Editing an antibody Fv against translation initiation factor IF-1

Translation initiation factor IF-1 is a small bacterial protein that helps the ribosome begin protein synthesis. The site considered here ran from an acidic N-terminal helix across several strands and their adjoining loops, mixing charged side chains with exposed hydrophobic ones.

Target sequence: MSKEDMIELEGVVIEMLPESRFRVRLDNNMEILAYGSGKMKMHRIRVLLGDRVTVEMSPYDLTKGRINFRHPTANPGAGPRPSHHHRR

Starting Fv: VH: QVQLVQSGAEVKKPGASVKVSCKASGYNIEYYNVHWVRQAPGQGLEWMGRISPLGNVVKYAPRLQDRVTMTRDTSTSTVYMELSSLRSEDTAVYYCARQAKLSMGYWGQGTTVTVSS VL: DVVMTQSPLSLPVTLGQPASISCKSSQSLDHDSGKILLNWFQQRPGQSPRRLIYWASKRASGVPDRFSGSGSGTDFTLKISRVEAEDVGVYYCMQNYYFPGTFGQGTRLEIK

Here is the predicted structure of the unmutated complex.
Amino acid sequence: MSKEDMIELEGVVIEMLPESRFRVRLDNNMEILAYGSGKMKMHRIRVLLGDRVTVEMSPYDLTKGRINFRHPTANPGAGPRPSHHHRR
Amino acid sequence: QVQLVQSGAEVKKPGASVKVSCKASGYNIEYYNVHWVRQAPGQGLEWMGRISPLGNVVKYAPRLQDRVTMTRDTSTSTVYMELSSLRSEDTAVYYCARQAKLSMGYWGQGTTVTVSS
Amino acid sequence: DVVMTQSPLSLPVTLGQPASISCKSSQSLDHDSGKILLNWFQQRPGQSPRRLIYWASKRASGVPDRFSGSGSGTDFTLKISRVEAEDVGVYYCMQNYYFPGTFGQGTRLEIK
């Protein structure tokens, strides 16, 4: 099976938990338990509170996911539009 | 199987608006970002923006941010891109694409928009 | 914006011979964030783009193994080990790490 069909959602880390687990508020307003990918753990890639991440999830368990990517802070204009459809 | 079927070709005058639809099937629109990309005749690809599954997070290319609006309707599994204040330079084929692996994995067939006097 | 520069812009090739397309980014795509967000797309005449390569080196589903991607930092390469007639088209690299996502200007591959 191609992993290209896994659920893939962006969100923000809202809580750090033991054993490389994180609580993530997804852009669909779900809160899920996320864990770091094996590559991230092996390379000591640190996910921190407030980081924007992409989570990969099985369609058979919508309460858990794997953090596949930590979005860079060097992309500061990537927020939602303000109430007048302009960036903050 | 993932399919993205876009609305038909449009001819518009300068100053008008166009709204292109992208109807998704074979997946749940609530679980993936959708990107929009355009291509002027004989030119390369230009990323226009992306919309989150609920439409609550939208990122627009800065060149277009004052004129582009992306929306969605979950009940019809359809994503929309609207471009206002059209100019002749907006003549292009407009593509929607579903995100996969943090980029455009599945593409619609394209919608030709022609802006002429 | 990050500028993606492709070379060559026009690439005439003989059937059965290898082809190589270079893509250079104006900023490094190497980061401690996970994957290298460098993609390659193929656009055959009259068709929508199709993704060939994601994460710099991963072949997308259904893409023949004669296509390969490599590179890191600012320098990336798409290779076709043996060009076939169906490979005619325009090839684009694209980065999606820095906002906004940006494409190279395209490389037109033709059979000579």
């Amino acid at each position: 099976m191609s992993k290209e069909d896994m659920i893939e959602l962006e969100g923000v880390v809202i809580e750090m938990l033991p054993e490389s687990r994180f609580r993530v508020r997804l852009d669909n307003n779900m809160e899920i338990l996320a864990y770091g990918s094996g590559k991230m753990k092996m390379h000591r890639i640190r996910v921190l509170l407030g980081d924007r991440v992409t989570v990969e999830m099985s369609p058979y368990d919508l309460t858990k996911g794997r953090i596949n990517f930590r979005h860079p802070t060097a992309n500061p204009g990537a927020g939602p539009r303000p109430s007048h459809h302009h960036r903050r | 199987q993932v399919q993205l079927v876009q609305s038909g070709a449009e001819v518009k005058k300068p100053g008008a608006s166009v709204k292109v639809s992208c109807k998704a099937s074979g997946y749940n629109i609530e679980y993936y970002n959708v990107h929009w990309v355009r291509q002027a005749p004989g030119q390369g690809l230009e990323w226009m923006g992306r919309i989150s599954p609920l439409g609550n997070v939208v990122k627009y290319a800065p060149r277009l941010q004052d004129r582009v609006t992306m929306t969605r309707d979950t009940s019809t599994s359809t994503v929309y891109m609207e471009l206002s204040s059209l100019r002749s330079e907006d003549t292009a084929v407009y593509y929607c694409a579903r995100q996969a692996k943090l980029s455009m994995g599945y593409w619609g067939q394209g919608t030709t928009v022609t802006v002429s006097s | 914006d990050v500028v993606m520069t492709q070379s060559p812009l026009s690439l005439p090739v003989t059937l059965g011979q290898p082809a190589s397309i270079s893509c250079k980014s104006s900023q490094s795509l190497d980061h401690d964030s996970g994957k290298i967000l460098l993609n390659w797309f193929q656009q055959r005449p009259g068709q929508s783009p199709r993704r060939l390569i994601y994460w710099a080196s991963k072949r997308a589903s259904g893409v023949p193994d004669r296509f390969s991607g490599s590179g890191s930092g600012t320098d990336f390469t798409l290779k076709i080990s043996r060009v076939e007639a169906e490979d005619v088209g325009v090839y684009y690299c694209m980065q999606n790490y820095y906002f906004p996502g940006t494409f190279g200007q395209g490389t037109r591959l033709e059979i000579k």

Binder residues carry the prefix HC (heavy chain) or LC (light chain), and residues without a prefix belong to the target. Numbering is sequential along each chain and follows no antibody scheme. All structures and binding effects were computed, so experiments might show something different.

In the starting design, the first parent, HC loops lay over the helix and the strand from Ile7 to Glu10, while LC loops gathered around Phe69 and Arg70. Each mutant was made from the parent, the best design at that point, and compared with it.

The first edit, HC Y31L, replaced a CDR-H1 tyrosine that rested against Ile7 and shared a main-chain hydrogen bond with Glu8. It was expected to leave affinity about the same, and the parent was retained. Leucine still touched Ile7, although the bond to Glu8 disappeared. In this setting, an aliphatic side chain apparently covered the hydrophobic spot adequately.

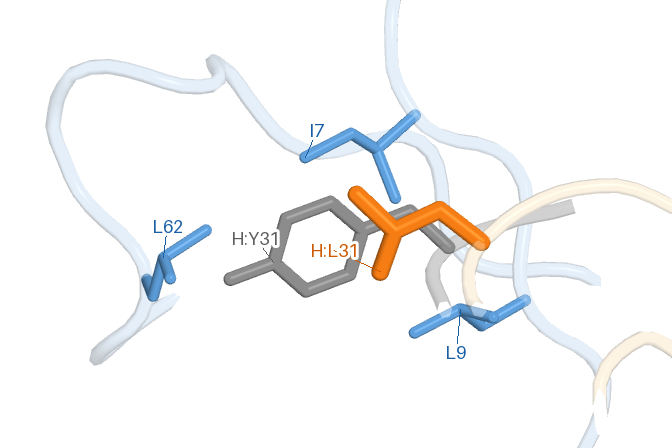
HC Y31L near Ile7, Leu9 and Leu62, with the old side chain gray, the new one orange and target residues blue. Each close-up shows one of several predicted models, with close polar atoms joined by dashes; the discussion ignores those that don't recur across predictions.

LC S33N altered a CDR-L1 serine that lay against Phe69 and Arg70 and hydrogen-bonded to the Arg70 backbone. The edit was computed to be neutral and was not kept. Asparagine reproduced these contacts, suggesting that one small polar side chain could stand in for another.

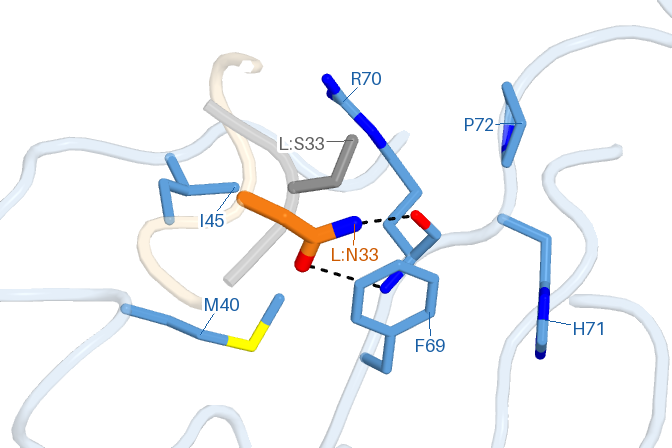
LC S33N with target Met40, Ile45, Phe69, Arg70, His71 and Pro72.

LC S33T placed a branched residue at the same spot beside Phe69 and Arg70. No appreciable change in affinity was expected, so serine stayed. The pose shifted, and threonine reached Ile45 but gave up the hydrogen bond to Arg70. Extra nonpolar contact may have offset the lost polar one.

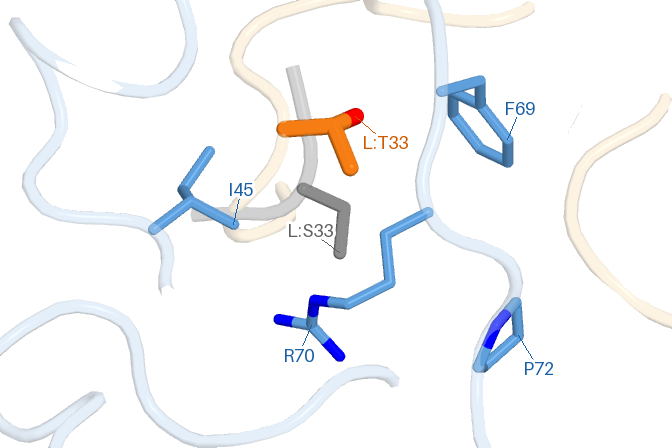
LC S33T beside target Ile45, Phe69, Arg70 and Pro72.

In CDR-H1, HC N33Y enlarged an asparagine that only grazed Glu10. This mutant was expected to enhance affinity and became the parent. Tyrosine lay along Leu9 and Glu10 and hydrogen-bonded to the Glu10 backbone, while the pose shifted and LC Phe99 lost contact with Asn75. The larger side chain probably bridged a gap, offering the strand both a broad ring and a polar group.

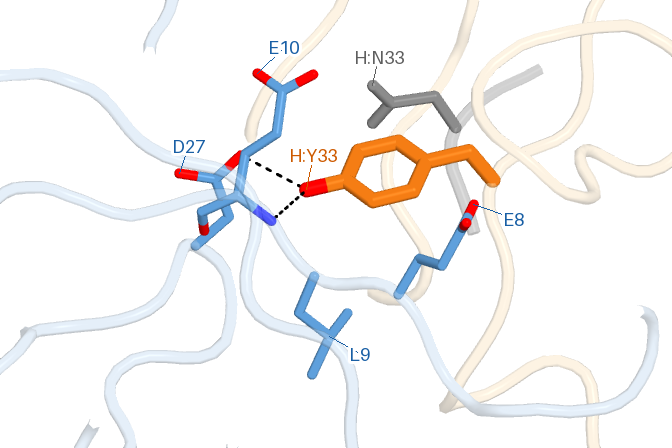
HC N33Y with target Glu8, Leu9, Glu10 and Asp27.

LC H31W exchanged a CDR-L1 histidine that had no consistent contact with the target. The edit was expected neither to help nor to hurt, and it was set aside. Tryptophan reached His43, but elsewhere HC Arg98 lost its hydrogen bond to the Glu4 backbone. The new contact may have been too peripheral to yield a net benefit.

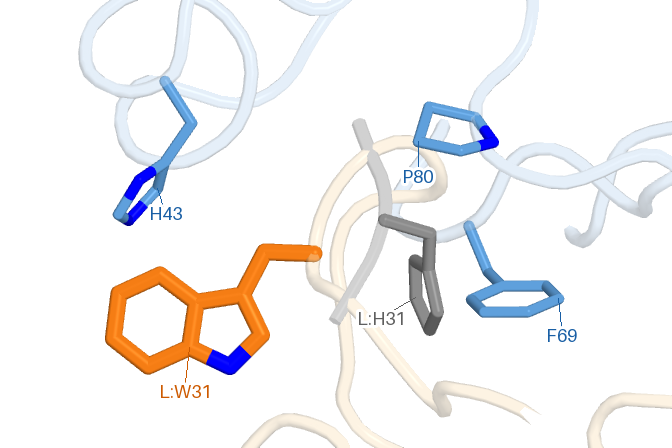
LC H31W near target His43, Phe69 and Pro80.

HC Y32H changed a CDR-H1 tyrosine that covered Asp5, Met6 and Ile7 and hydrogen-bonded to the Asp5 backbone. Predicted affinity was about the same, and the parent stood. The smaller histidine ring only brushed those residues, so the contacts did not explain why the edit was tolerated.

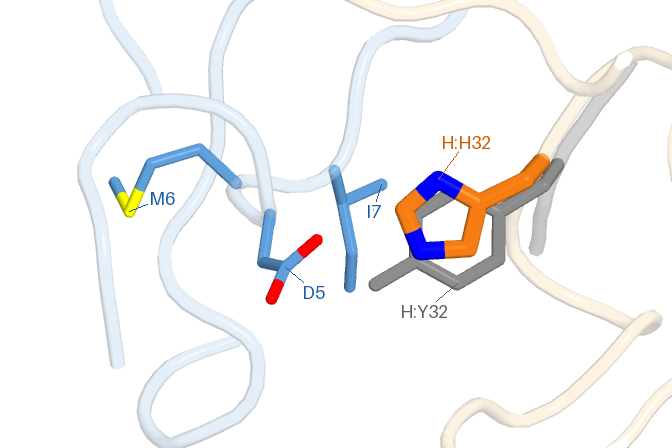
HC Y32H beside target Asp5, Met6 and Ile7.

LC S61R introduced a positive charge in CDR-L2, where the serine backbone hydrogen-bonded to Glu4. The edit was computed to be favorable and was carried forward alongside HC N33Y. Arginine preserved the backbone bond, touched Ser2 and formed a salt bridge with Asp5. A long cationic side chain likely suited this position because it could reach the negative charge on the helix.

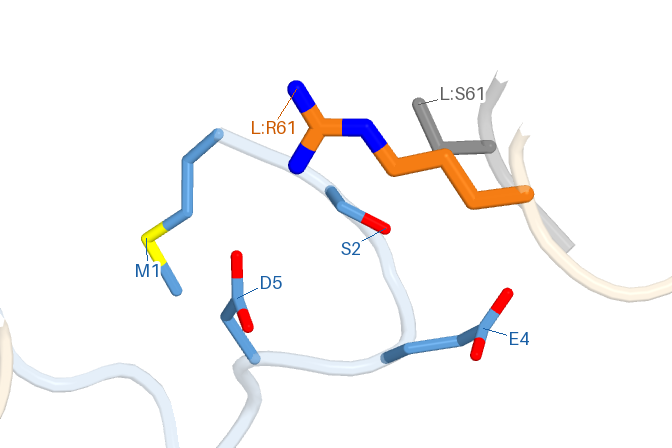
LC S61R with target Met1, Ser2, Glu4 and Asp5.

HC V34M lengthened a CDR-H1 residue that made no lasting contact with the target. With essentially no effect on affinity predicted, valine was retained. Methionine did not engage the target either, presumably because this side chain pointed away from the interface.

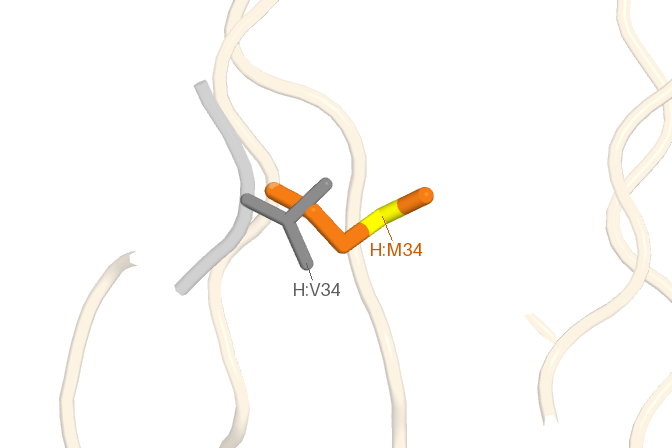
HC V34M, with no target residue near enough to be drawn.

LC S33V returned to the serine beside Phe69, which in this parent shared a main-chain hydrogen bond with Arg70. The mutant was expected to reduce affinity and was discarded. Valine still touched Phe69, but the bond to Arg70 vanished, as did that from the LC Asp32 backbone, and LC Lys35 left Phe69. Threonine has nearly the same shape and had been tolerated, as had asparagine, albeit in an earlier parent. Polarity here may therefore help to keep the loop seated.

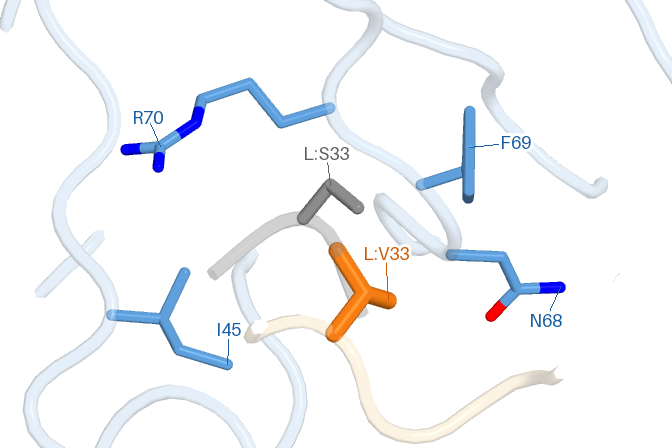
LC S33V near target Ile45, Asn68, Phe69 and Arg70.

HC Q99N removed a methylene group from a CDR-H3 glutamine that hydrogen-bonded to Glu8. The change was computed to be unfavorable, so glutamine stayed. Asparagine still bonded to Glu8, but neighboring HC Ala100 lost contact with Glu4. Reaching the same partner with a shorter side chain may have pulled the loop out of position.

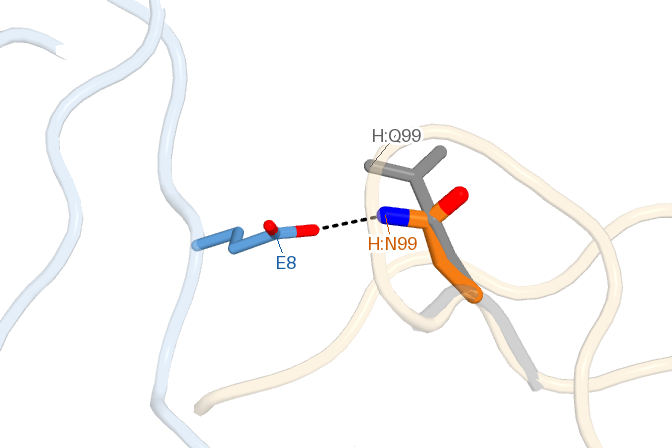
HC Q99N beside target Glu8.

LC F99D put a carboxylate in place of a CDR-L3 ring that leaned on Ala78 and Gly79. It was expected to hurt binding and was not adopted. Aspartate found no stable partner, and HC Tyr33 lost its hydrogen bond to the Glu10 backbone. A short, charged group was probably a poor substitute for an aromatic surface against these small, uncharged residues.

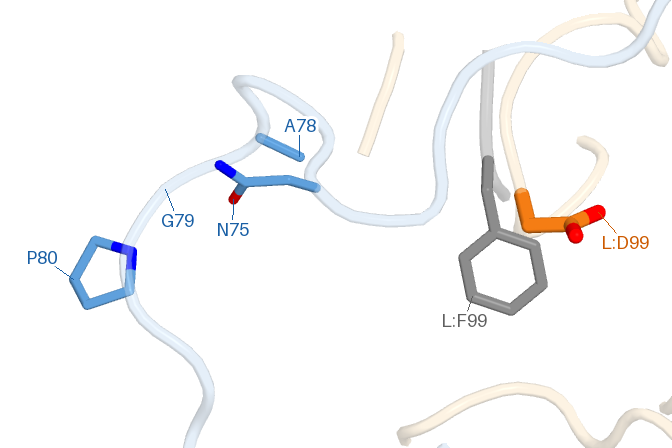
LC F99D with target Asn75, Ala78, Gly79 and Pro80.

LC D32L replaced the CDR-L1 aspartate whose backbone hydrogen-bonded to Arg70. Reduced affinity was expected, and the parent was kept. Leucine met Ile45, but the link to Arg70 was gone. Because the aspartate had also formed a salt bridge with Arg70 in the starting design, its charge plausibly held the loop in a way that a hydrophobic contact could not.

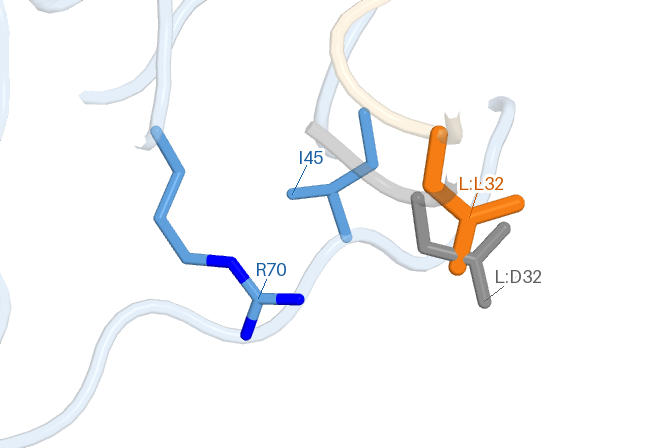
LC D32L near target Ile45 and Arg70.

HC Y32N substituted a small amide for the tyrosine that now rested on Asp5 and Ile7 and bonded to the Asp5 backbone. This mutant was computed to be unfavorable and was dropped. Asparagine scarcely reached Met6, Ile7 and Glu8, and among other changes HC Arg98 lost its salt bridge with Asp5. Histidine had shed direct contacts without penalty in an earlier parent, so the wider disturbance may have been what mattered.

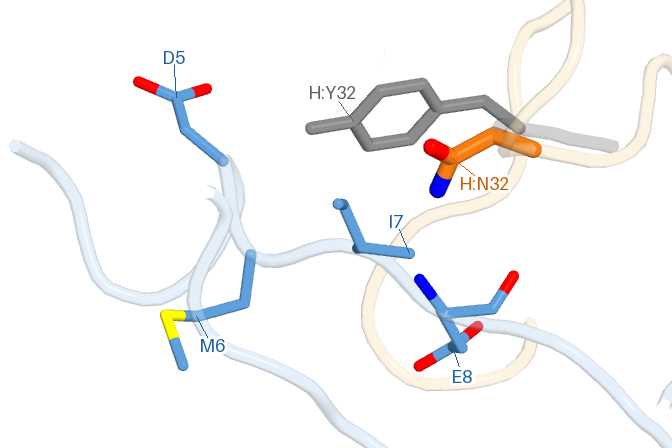
HC Y32N with target Asp5, Met6, Ile7 and Glu8.

HC Y32K exchanged the same tyrosine, lying over Asp5 and Ile7, for a flexible cation. The edit was expected to help, and it joined HC N33Y and LC S61R in the parent. Lysine hydrogen-bonded to the backbones of Lys3 and Met6 and lay against Glu4. As the pose shifted, HC Tyr31 left Leu62, settled against Asp5 and Pro59 and regained its main-chain bond with Glu8, while CDR-H2 gave up some contact with Asp27 and Asn28. Unlike histidine or asparagine, lysine probably had both the reach and the charge to engage carbonyl groups around the acidic helix.

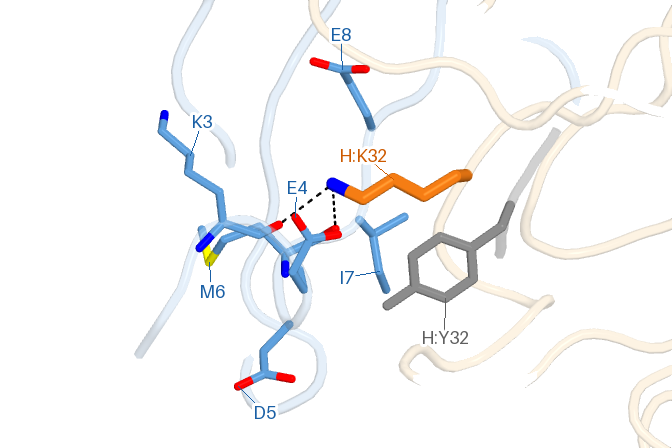
HC Y32K alongside target residues Lys3 through Glu8.

LC G34D added an acidic side chain to a CDR-L1 glycine that made only glancing contact with Ile45. The computed effect was neutral, and glycine remained. Aspartate touched His43, but, as with LC H31W, reaching that residue seemed to bring little.

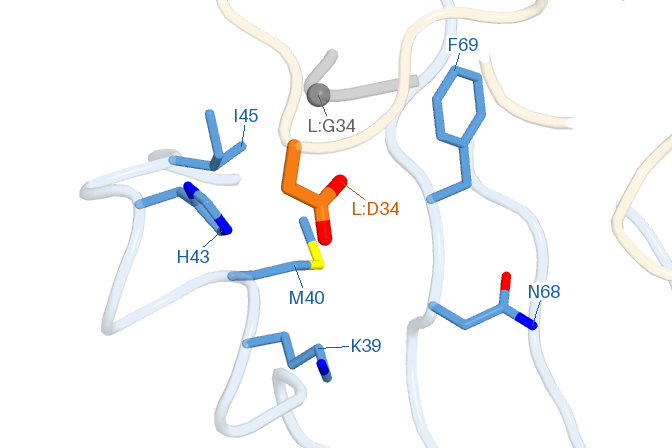
LC G34D with target Lys39, Met40, His43, Ile45, Asn68 and Phe69.

HC Y31L was then made in the current parent, where the tyrosine contacted Asp5, Ile7 and Pro59 and shared a main-chain bond with Glu8. It was expected to reduce affinity greatly and was rejected. Leucine kept Asp5 and Ile7 but lost Pro59 and the Glu8 bond. The same edit had broken that bond in the starting design at no apparent cost, so the shifted pose had probably come to depend on the ring and its reach to Pro59. Tolerance of an edit in one parent need not carry over to another.

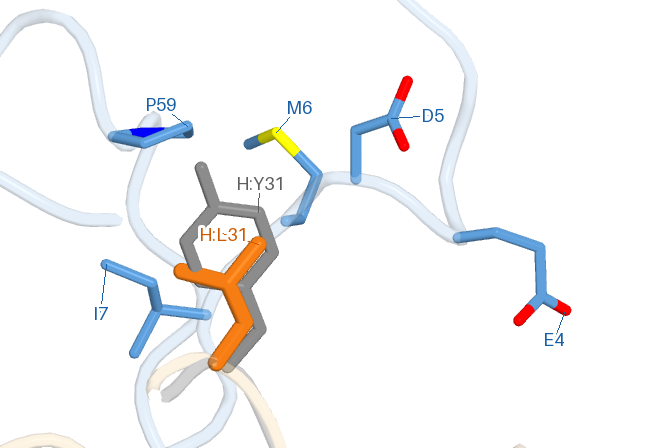
HC Y31L near target Glu4, Asp5, Met6, Ile7 and Pro59.

The best design overall combined HC N33Y/Y32K with LC S61R. It was computed to be far more favorable than the starting design, and its interface was predicted with confidence.

Final Fv: VH: QVQLVQSGAEVKKPGASVKVSCKASGYNIEYKYVHWVRQAPGQGLEWMGRISPLGNVVKYAPRLQDRVTMTRDTSTSTVYMELSSLRSEDTAVYYCARQAKLSMGYWGQGTTVTVSS VL: DVVMTQSPLSLPVTLGQPASISCKSSQSLDHDSGKILLNWFQQRPGQSPRRLIYWASKRARGVPDRFSGSGSGTDFTLKISRVEAEDVGVYYCMQNYYFPGTFGQGTRLEIK

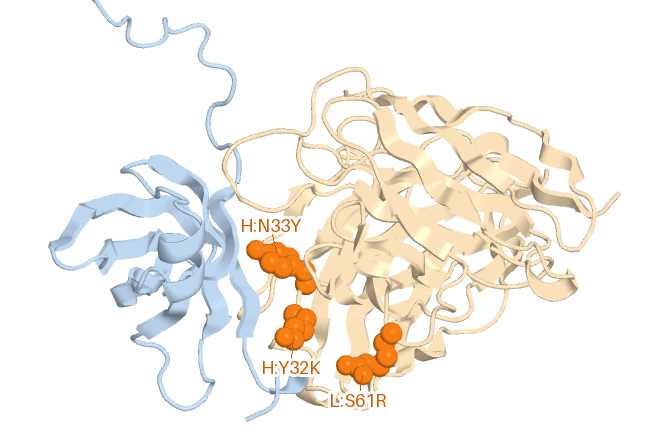
The whole final complex, with the target pale blue, the binder pale orange and side chains that differ from the start as orange spheres.

For this target, the predictions favored a CDR-H1 with a long cation between aromatic residues: HC Tyr31 over Ile7 and Pro59, HC Lys32 at the acidic helix, and HC Tyr33 along Leu9 and Glu10. Each also hydrogen-bonded to the target backbone. Around them, HC Arg50 and HC Arg98 paired with Glu10 and Glu4, respectively, and nonpolar HC Pro53 and HC Leu54 covered Ile7 and Leu9. Arginine was also favored at LC position 61, although its salt bridge was not among the contacts of the final model.

At the other end of the site, the predictions favored enclosing Phe69 with hydrophobic or aromatic side chains, namely HC Leu102, LC Leu37 and LC Tyr97, while acidic LC Asp32 and a small polar residue at LC position 33 met Arg70. They argued against aliphatic replacements at these last two positions, asparagine at HC positions 32 and 99, aspartate in place of LC Phe99, and leucine in place of HC Tyr31 in the final pose. Added contact with His43 offered no predicted advantage.